Client: Which surface of its target does this antibody Fv cover? The target is the bacterial ribosomal protein S18 acetylase RimI: MTEIKCSEDYSTIKDLFVEYSRIKGAEGCFVSFDKELEDLKGFYSGGAILVGYEDEIPFGCIAIKMVDDNICEAKRLYIKPEFRGNGYARIMLNSMIAQARELGYKEVCFTTRPDVMEVAYKLYRRMGFEETGYENGIASMRINL

The starting antibody is: VH: EVQLVQSGAEVKKPGASVKVSCKASGYTFLFDDMYWVRQAPGQGLEWIGEIIIVNGVANFNEKFKSRATLTVDTSTSTAYLELSSLRSEDTAVYYCAREWGGGYWGQGTLVTVSS VL: DIQMTQSPSSLSASVGDRVTITCKASQNIYRGFAWFQQKPGKAPKGLIYSTSNLPSGVPSRFSGSGSGTDFTLTISSLQPEDFATYYCQQDDGDDSTFGQGTKVEIK

Predicted structure:
Amino acid sequence: MTEIKCSEDYSTIKDLFVEYSRIKGAEGCFVSFDKELEDLKGFYSGGAILVGYEDEIPFGCIAIKMVDDNICEAKRLYIKPEFRGNGYARIMLNSMIAQARELGYKEVCFTTRPDVMEVAYKLYRRMGFEETGYENGIASMRINL
Amino acid sequence: EVQLVQSGAEVKKPGASVKVSCKASGYTFLFDDMYWVRQAPGQGLEWIGEIIIVNGVANFNEKFKSRATLTVDTSTSTAYLELSSLRSEDTAVYYCAREWGGGYWGQGTLVTVSS
Amino acid sequence: DIQMTQSPSSLSASVGDRVTITCKASQNIYRGFAWFQQKPGKAPKGLIYSTSNLPSGVPSRFSGSGSGTDFTLTISSLQPEDFATYYCQQDDGDDSTFGQGTKVEIK
Repeated sequence: MTEIKCSEDYSTIKDLFVEYSRIKGAEGCFVSFDKELEDLKGFYSGGAILVGYEDEIPFGCIAIKMVDDNICEAKRLYIKPEFRGNGYARIMLNSMIAQARELGYKEVCFTTRPDVMEVAYKLYRRMGFEETGYENGIASMRINL
Repeated sequence: EVQLVQSGAEVKKPGASVKVSCKASGYTFLFDDMYWVRQAPGQGLEWIGEIIIVNGVANFNEKFKSRATLTVDTSTSTAYLELSSLRSEDTAVYYCAREWGGGYWGQGTLVTVSS
Repeated sequence: DIQMTQSPSSLSASVGDRVTITCKASQNIYRGFAWFQQKPGKAPKGLIYSTSNLPSGVPSRFSGSGSGTDFTLTISSLQPEDFATYYCQQDDGDDSTFGQGTKVEIK
């Protein structure tokens, strides 16, 4: 049974974030990661951390960080390798959009590297995210809620 | 138990429109996307398009883009395909399918276009 | 638009045979590759996703492999209930497309 939860299980969250940080090519996505891990609750204040479970086994996560009253940033989309390619990324992204709307945000933004993450970039475009900028190999993306 | 239940068969004349419904149950409707696929008699599967349920964004096969509309009603967990300007070659079984998990499909809706 | 070409278009085989169906894409497919089974008068059923992953409830005699433009569905020991038409699908591009189908007939 697939469940997506707003989680305060910081042990599980930290494990997932650390797994993500070890992926080759993702190193540039983790600026200030030590500060983030020191206070996950404070860092994501005003947002949420979503964890996905398949039969009570965590398969992945995504986080929502407040930018201001109207804009949040999606961060830390990660699917464990054994769960990839079965639509879990779409489920997590759809859940994140629903949660951001529930929290009252008007816009979700994030950054990605299209040259490294080509498949994920195509998924974002197909889901209706629009590129708003591109600088130093990093695409800025947004969607209206 | 996941189920996709489609509306009944339709008979239409050329130039008319048809609207096929697909009612979902047994999962969180908002979290999964919906495909629409058709199959003409004796032919293969043809992707019409998809709708991202959470935000209503639709993507279409270019062949159908000008004539197809995909919508959802989240209060009833129902997706809709509308196809306009029907021609005889639009005679087919129309399926809804959810994307996750390798395919839960509706039972199909036969649309017959004849003069 | 990514074109998907299956081979063969049809085949006949005996129960217990190893059956192989191939699918060739006009462009590289990275993740969004799947196989479907359809029996006469029924809706298609998902068989393989992400090239090689079996959904719950799909028999282990089915397997998928491949990368780039070349993909294969294998049935290791054909059973009477495997009489069906098989379709490949790509979902990597802006559009999704299906192969033309492979009809498997049991002798």

Consultant: It covers a mostly helical face, including R90, N94, R126 and M127, with the G85 and N86 loop and the strand residue I4 at the edges. Antibody residues carry HC or LC for the heavy or light chain, numbered sequentially along each, and unprefixed residues are the target's. Every structure, and every gain, loss or tie in binding, is computed rather than measured. Each mutant is compared with the template, the best design so far.

Client: Is the LC S50->Q/LC D91->W mutant expected to keep, gain or lose binding?

Consultant: It is likely to lose a great deal. In the template, LC S50 rests against G85, while LC D91 forms a salt bridge and a backbone hydrogen bond with R126. The mutant cannot be placed reliably. Trading a charge partner for a bulky ring may be costly, but the two substitutions cannot be separated.

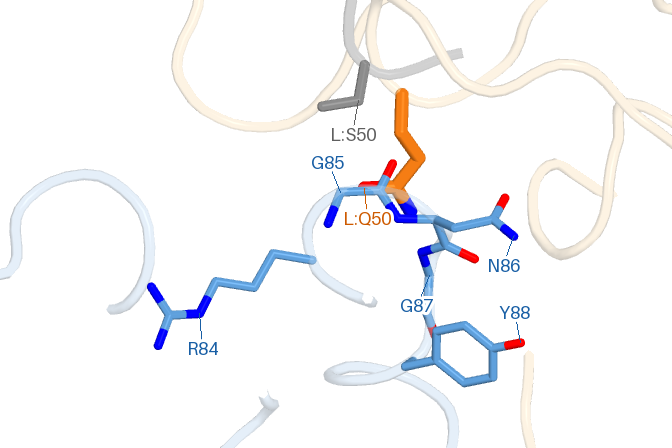
LC S50->Q, laid onto the template's pose near G85 and N86, with the old side chain gray, the new one orange and target residues blue. Each close-up shows one of several predicted models, with close polar atoms joined by dashes; the text counts only contacts that most of the models share.

Client: Is HC V54->E predicted to bind more strongly?

Consultant: No, it appears to bind far more weakly. HC V54, in CDR-H2, nestles against N94, I97 and A98, with a backbone hydrogen bond to R101. The mutant's position is uncertain, but a carboxylate plausibly suits this largely nonpolar patch poorly, even with an arginine nearby.

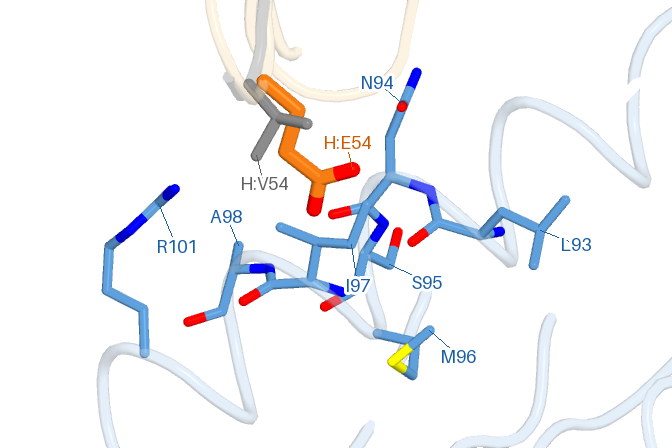
HC V54->E, laid onto the template's pose beside N94, I97, A98 and R101.

Client: In your view, is HC E50->W/HC N55->Q a gain or a loss?

Consultant: A predicted loss. HC E50 forms salt bridges with R90 and R126, and HC N55 hydrogen bonds to the M127 backbone. No dependable binding geometry emerges for the mutant. Tryptophan cannot balance those arginines as glutamate does, though the longer glutamine may also contribute.

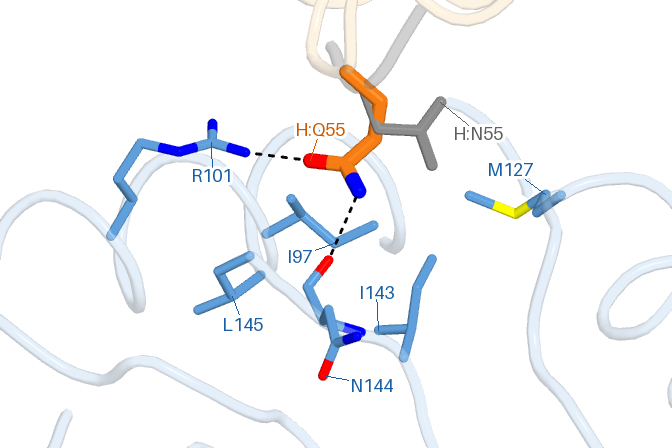
HC N55->Q with I97, R101, M127 and I143.

Client: Give a verdict on HC D33->Y: tighter, looser or the same?

Consultant: Looser, as modelled. HC D33, in CDR-H1, pairs with the charge of R90 and hydrogen bonds to N94. How the tyrosine mutant sits is unresolved; I suspect the ring is too large for a place occupied by a short polar group.

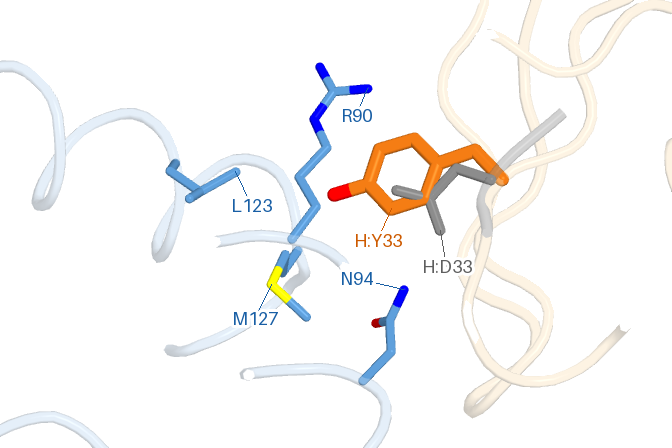
HC D33->Y beside R90 and N94.

Client: Should I expect HC F31->S to keep, gain or lose binding?

Consultant: It is likely to lose binding. HC F31 lies against I4 and S95, and its backbone hydrogen bonds to N94. Serine only grazes I91, N94 and S95. Elsewhere, LC N53 gains a hydrogen bond to N86 as LC Y49 loses touch with it. The surface near I4 seems to need a larger side chain.

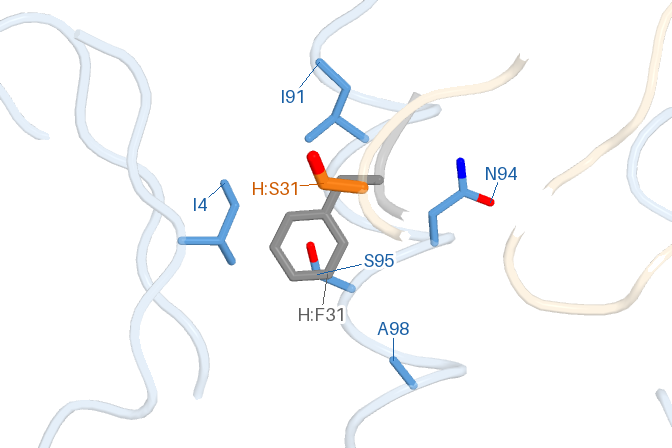
HC F31->S among I4, I91, N94 and S95.

Client: Does the prediction have HC W100->G binding more strongly?

Consultant: No, it appears comparable. HC W100, in CDR-H3, covers G87, Y88 and I91 and hydrogen bonds to the N86 backbone, while glycine makes no lasting contact. The contacts do not explain why so much can go at no apparent cost. The template keeps its tryptophan.

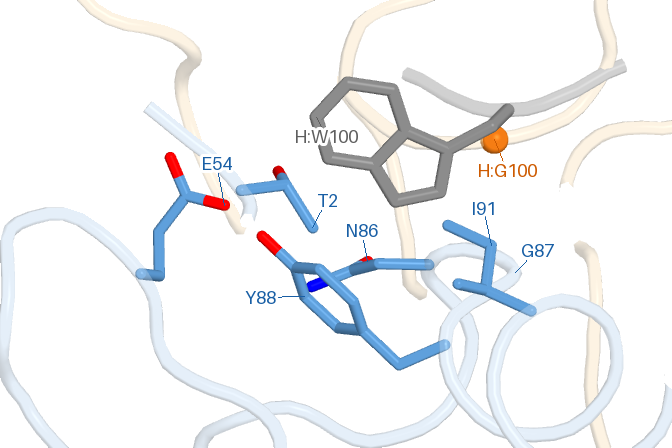
HC W100->G near N86, G87, Y88 and I91.

Client: Would you call LC G93->F a gain or a loss?

Consultant: Seemingly a loss, in the predictions. LC G93, in CDR-L3, hydrogen bonds to R126 through its backbone, and the mutant's placement is unclear. Glycine permits close approach and unusual backbone angles, either of which phenylalanine might prevent.

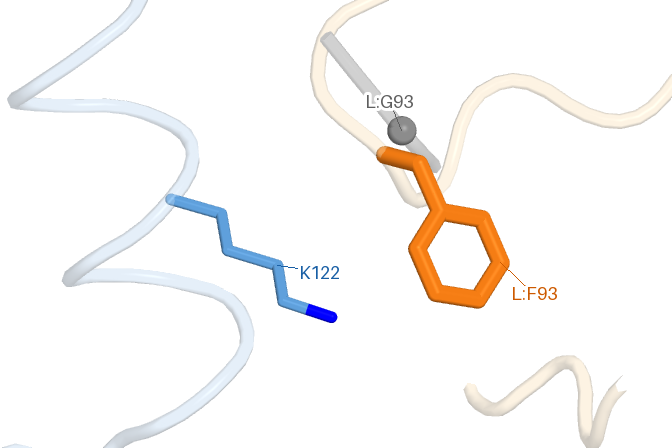
LC G93->F near K122.

Client: Tighter, looser or the same for LC N53->L?

Consultant: The same, as computed. LC N53, in CDR-L2, only brushes R84, whereas leucine leans on N86. That new contact with a polar loop at the rim seems to add little, and it is not adopted.

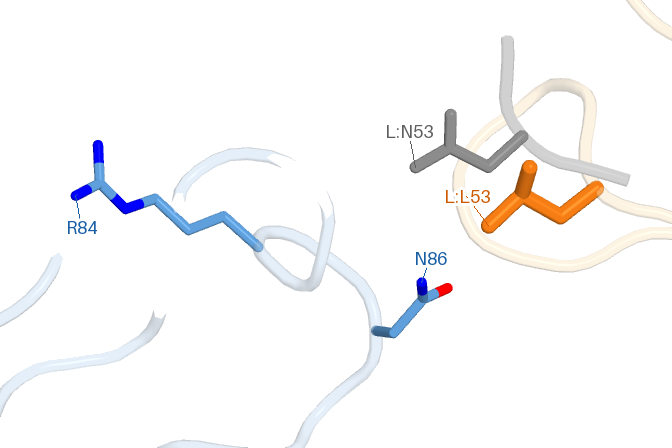
LC N53->L beside R84 and N86.

Client: Is HC N55->T expected to keep, gain or lose binding?

Consultant: It is likely to gain binding. The asparagine's hydrogen bond to the M127 backbone gives way to threonine contacts with I97 and I143. A short, branched side chain with a methyl group probably suits those isoleucines better. Meanwhile LC R31 meets L123, but also approaches the like charges of R90 and R126. This mutant becomes the template.

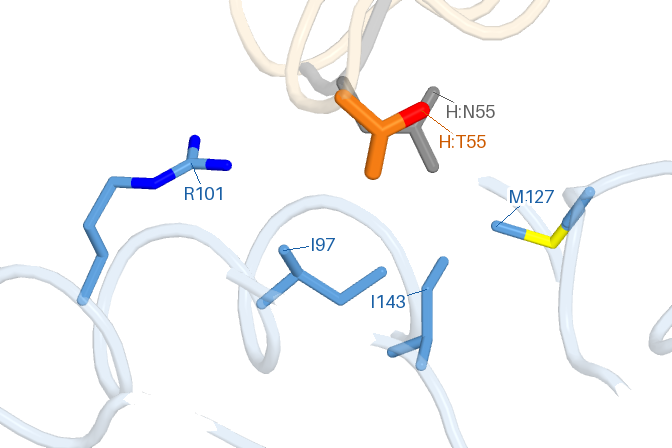
HC N55->T with I97, M127 and I143.

Client: Is LC Y49->F/LC N53->S predicted to bind more strongly?

Consultant: No, it appears about equal. In this template, the framework residue LC Y49 touches N86 and LC N53 hydrogen bonds to it. Both replacements merely skim N86, which suggests that these rim contacts matter little. Neither is carried forward.

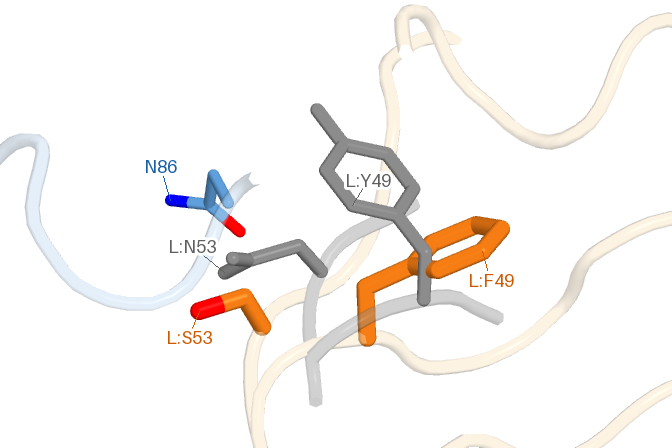
LC Y49->F/LC N53->S beside N86.

Client: Do you see LC Y49->W/LC D92->A as a gain or a loss?

Consultant: A computed loss. Tryptophan meets N86 much as tyrosine does. LC D92 sits at the fringe of K122 and R126, alanine has no persistent contact, and LC R31 leaves L123. Removing an acid near basic residues could hurt, as could the larger ring; this pair cannot tell us which.

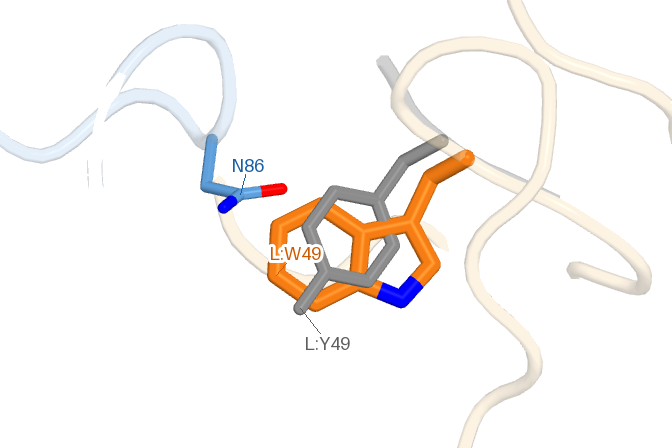
LC Y49->W beside N86.

Client: What is the verdict on HC F31->Y/LC Y30->V: tighter, looser or the same?

Consultant: Predicted tighter. HC Y31 keeps the I4 contact and the backbone bond to N94, meets T2 and I91 instead of S95, and adds a hydrogen bond to the I4 backbone, presumably through its hydroxyl. LC V30 touches E118 and K122 as well as V119, which the tyrosine already reaches.

Elsewhere, HC L30 settles against A98 and HC D33 against R90, while HC E50 loses its R90 salt bridge and HC E99 its close fit with that arginine. Neither substitution can take sole credit, and both enter the template.

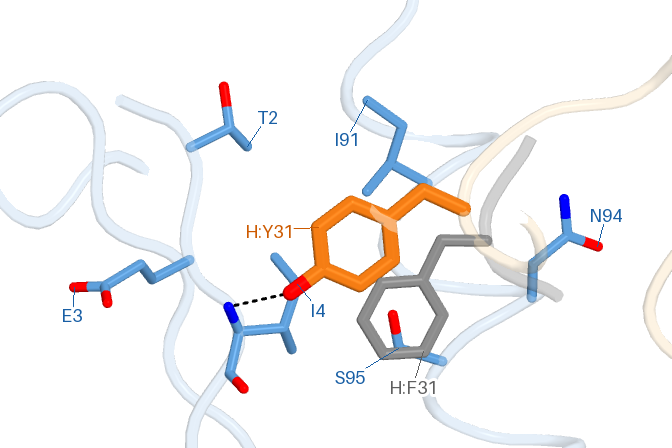
HC F31->Y with T2, I4, I91 and N94.

Client: Is HC N59->D likely to keep, gain or lose binding?

Consultant: It is expected to lose binding. HC N59 hydrogen bonds to the R126 backbone, and aspartate holds no stable contact. If the partner is the backbone carbonyl, this makes sense: an amide can donate to it and a carboxylate cannot, however attractive the arginine's charge looks.

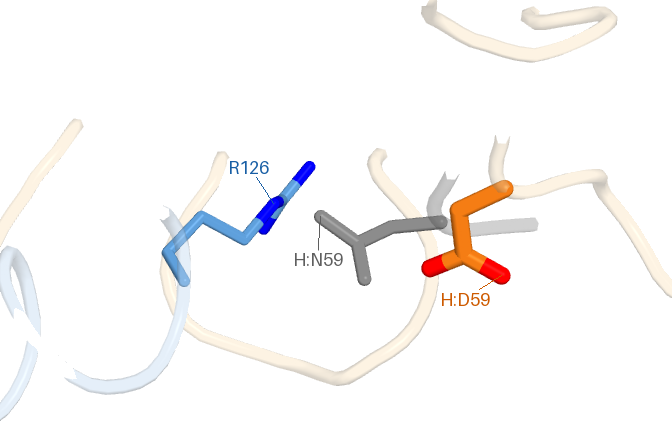
HC N59->D beside R126.

Client: Is stronger binding predicted for LC S96->N?

Consultant: No, it appears weaker. LC S96 has a glancing contact with R126 that asparagine does not maintain. HC V57 gains G128, but HC L30 loses A98, HC Y31 loses T2 and HC I52 loses M127. The larger side chain may shift how the heavy chain sits.

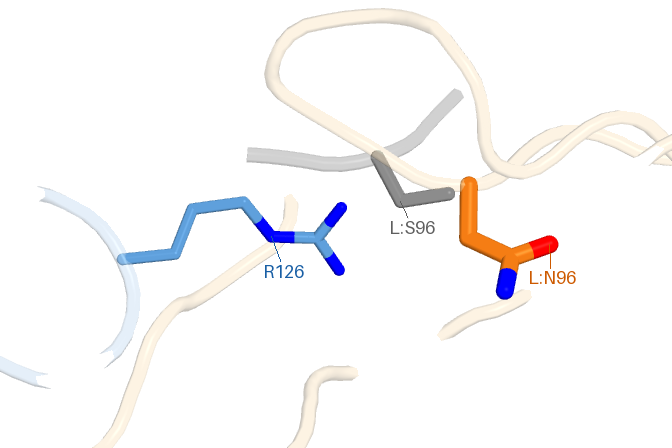
LC S96->N near R126.

Client: Is HC D33->N a gain or a loss, as you read it?

Consultant: Seemingly a gain in predicted binding. Asparagine gives up the salt bridge to R90 but still lies against it and hydrogen bonds to N94, while neighbouring HC D32 takes up a salt bridge with R90. Alongside the tyrosine result, this suggests that the position needs compact polarity more than charge. HC N33 joins the template.

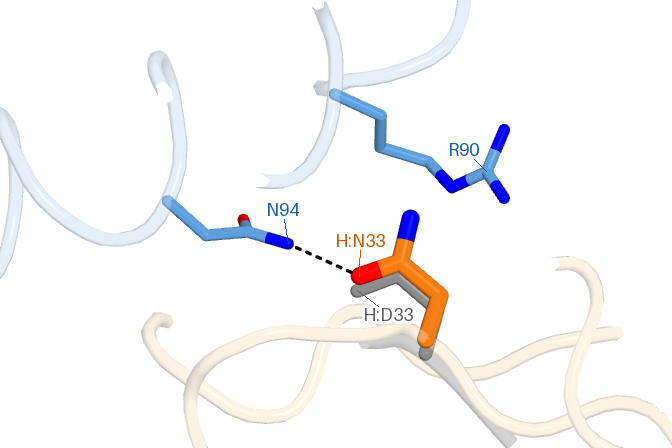
HC D33->N beside R90 and N94.

Client: Your verdict on HC L30->I/HC E99->D: tighter, looser or the same?

Consultant: The same, by prediction. Isoleucine only just reaches N94 and A98, where leucine sits firmly on A98. The shorter aspartate keeps HC E99's salt bridge to R90 without its snug fit. HC N33 also slips off R90, and LC R31 off V119. Preserving the charge pair may be enough, but the template stays unchanged.

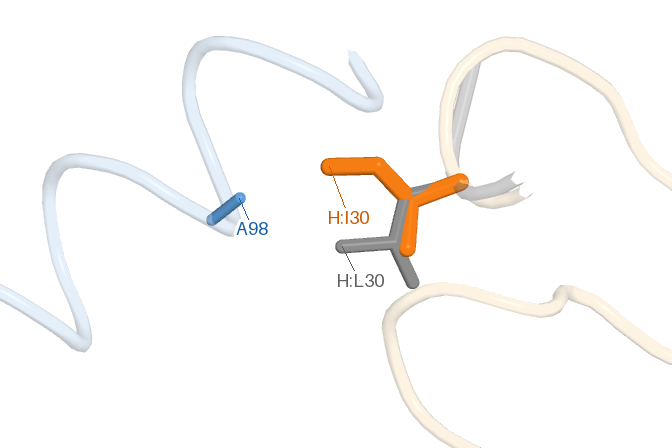
HC L30->I near A98.

Client: Would LC R31->K/LC T51->G be expected to keep, gain or lose binding?

Consultant: It is likely to lose binding. LC R31 lies against V119 and L123, close to the positive R90 and R126. Lysine avoids that charge crowding but retains only V119, and neither residue at LC 51 engages the target consistently. HC Y31 also loses T2, while HC D32 and HC N33 lose their salt bridge and packing, respectively, with R90. Either lysine's reduced coverage or a more flexible glycine loop could be responsible.

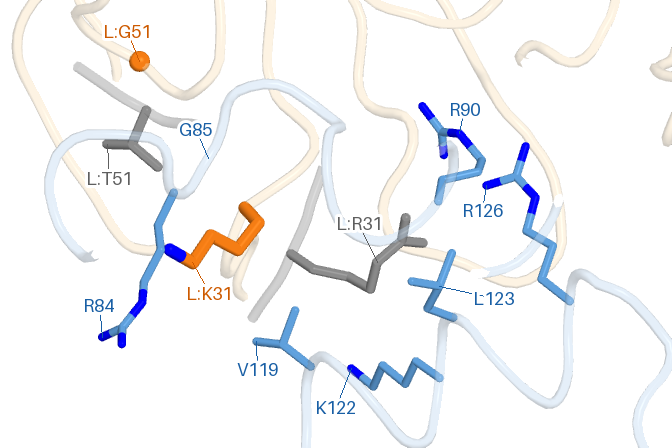
LC R31->K/LC T51->G with G85, R90, V119, L123 and R126.

Client: Which design comes out best overall?

Consultant: The one carrying HC F31->Y/HC D33->N/HC N55->T/LC Y30->V. It is predicted to bind far better than the start, with a confidently modelled interface: VH: EVQLVQSGAEVKKPGASVKVSCKASGYTFLYDNMYWVRQAPGQGLEWIGEIIIVTGVANFNEKFKSRATLTVDTSTSTAYLELSSLRSEDTAVYYCAREWGGGYWGQGTLVTVSS VL: DIQMTQSPSSLSASVGDRVTITCKASQNIVRGFAWFQQKPGKAPKGLIYSTSNLPSGVPSRFSGSGSGTDFTLTISSLQPEDFATYYCQQDDGDDSTFGQGTKVEIK

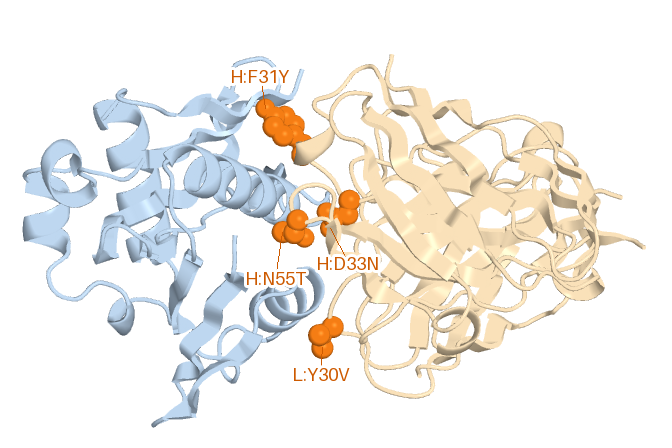
The final complex, with the target pale blue, the binder pale orange and side chains that differ from the start as orange spheres.

Client: What does this target want from a binder?

Consultant: The predictions favor acids around its basic residues: HC D32 and HC E99 at R90, HC E50 and LC D91 at R126, and LC D92 at K122. Those roles rest on modelled contacts, since none of these acids is changed alone. Beside them, neutral amides are preferred at HC 33, facing N94, and HC 59, facing the R126 backbone, with glycine at LC 93.

The patch around I97 and A98 favors compact, uncharged, branched side chains, namely HC V54 and HC T55. An aromatic ring suits HC 31 near I4; tyrosine there and valine at LC 30 are favored as a pair.

The predictions argue against acids at HC 54 or HC 59, bulky rings at HC 33 or LC 93, serine at HC 31 and asparagine at LC 96. Tryptophan in place of HC E50 or LC D91 is suspect too, though seen only in double mutants. Contacts around N86, even those of HC W100, appear to count for little.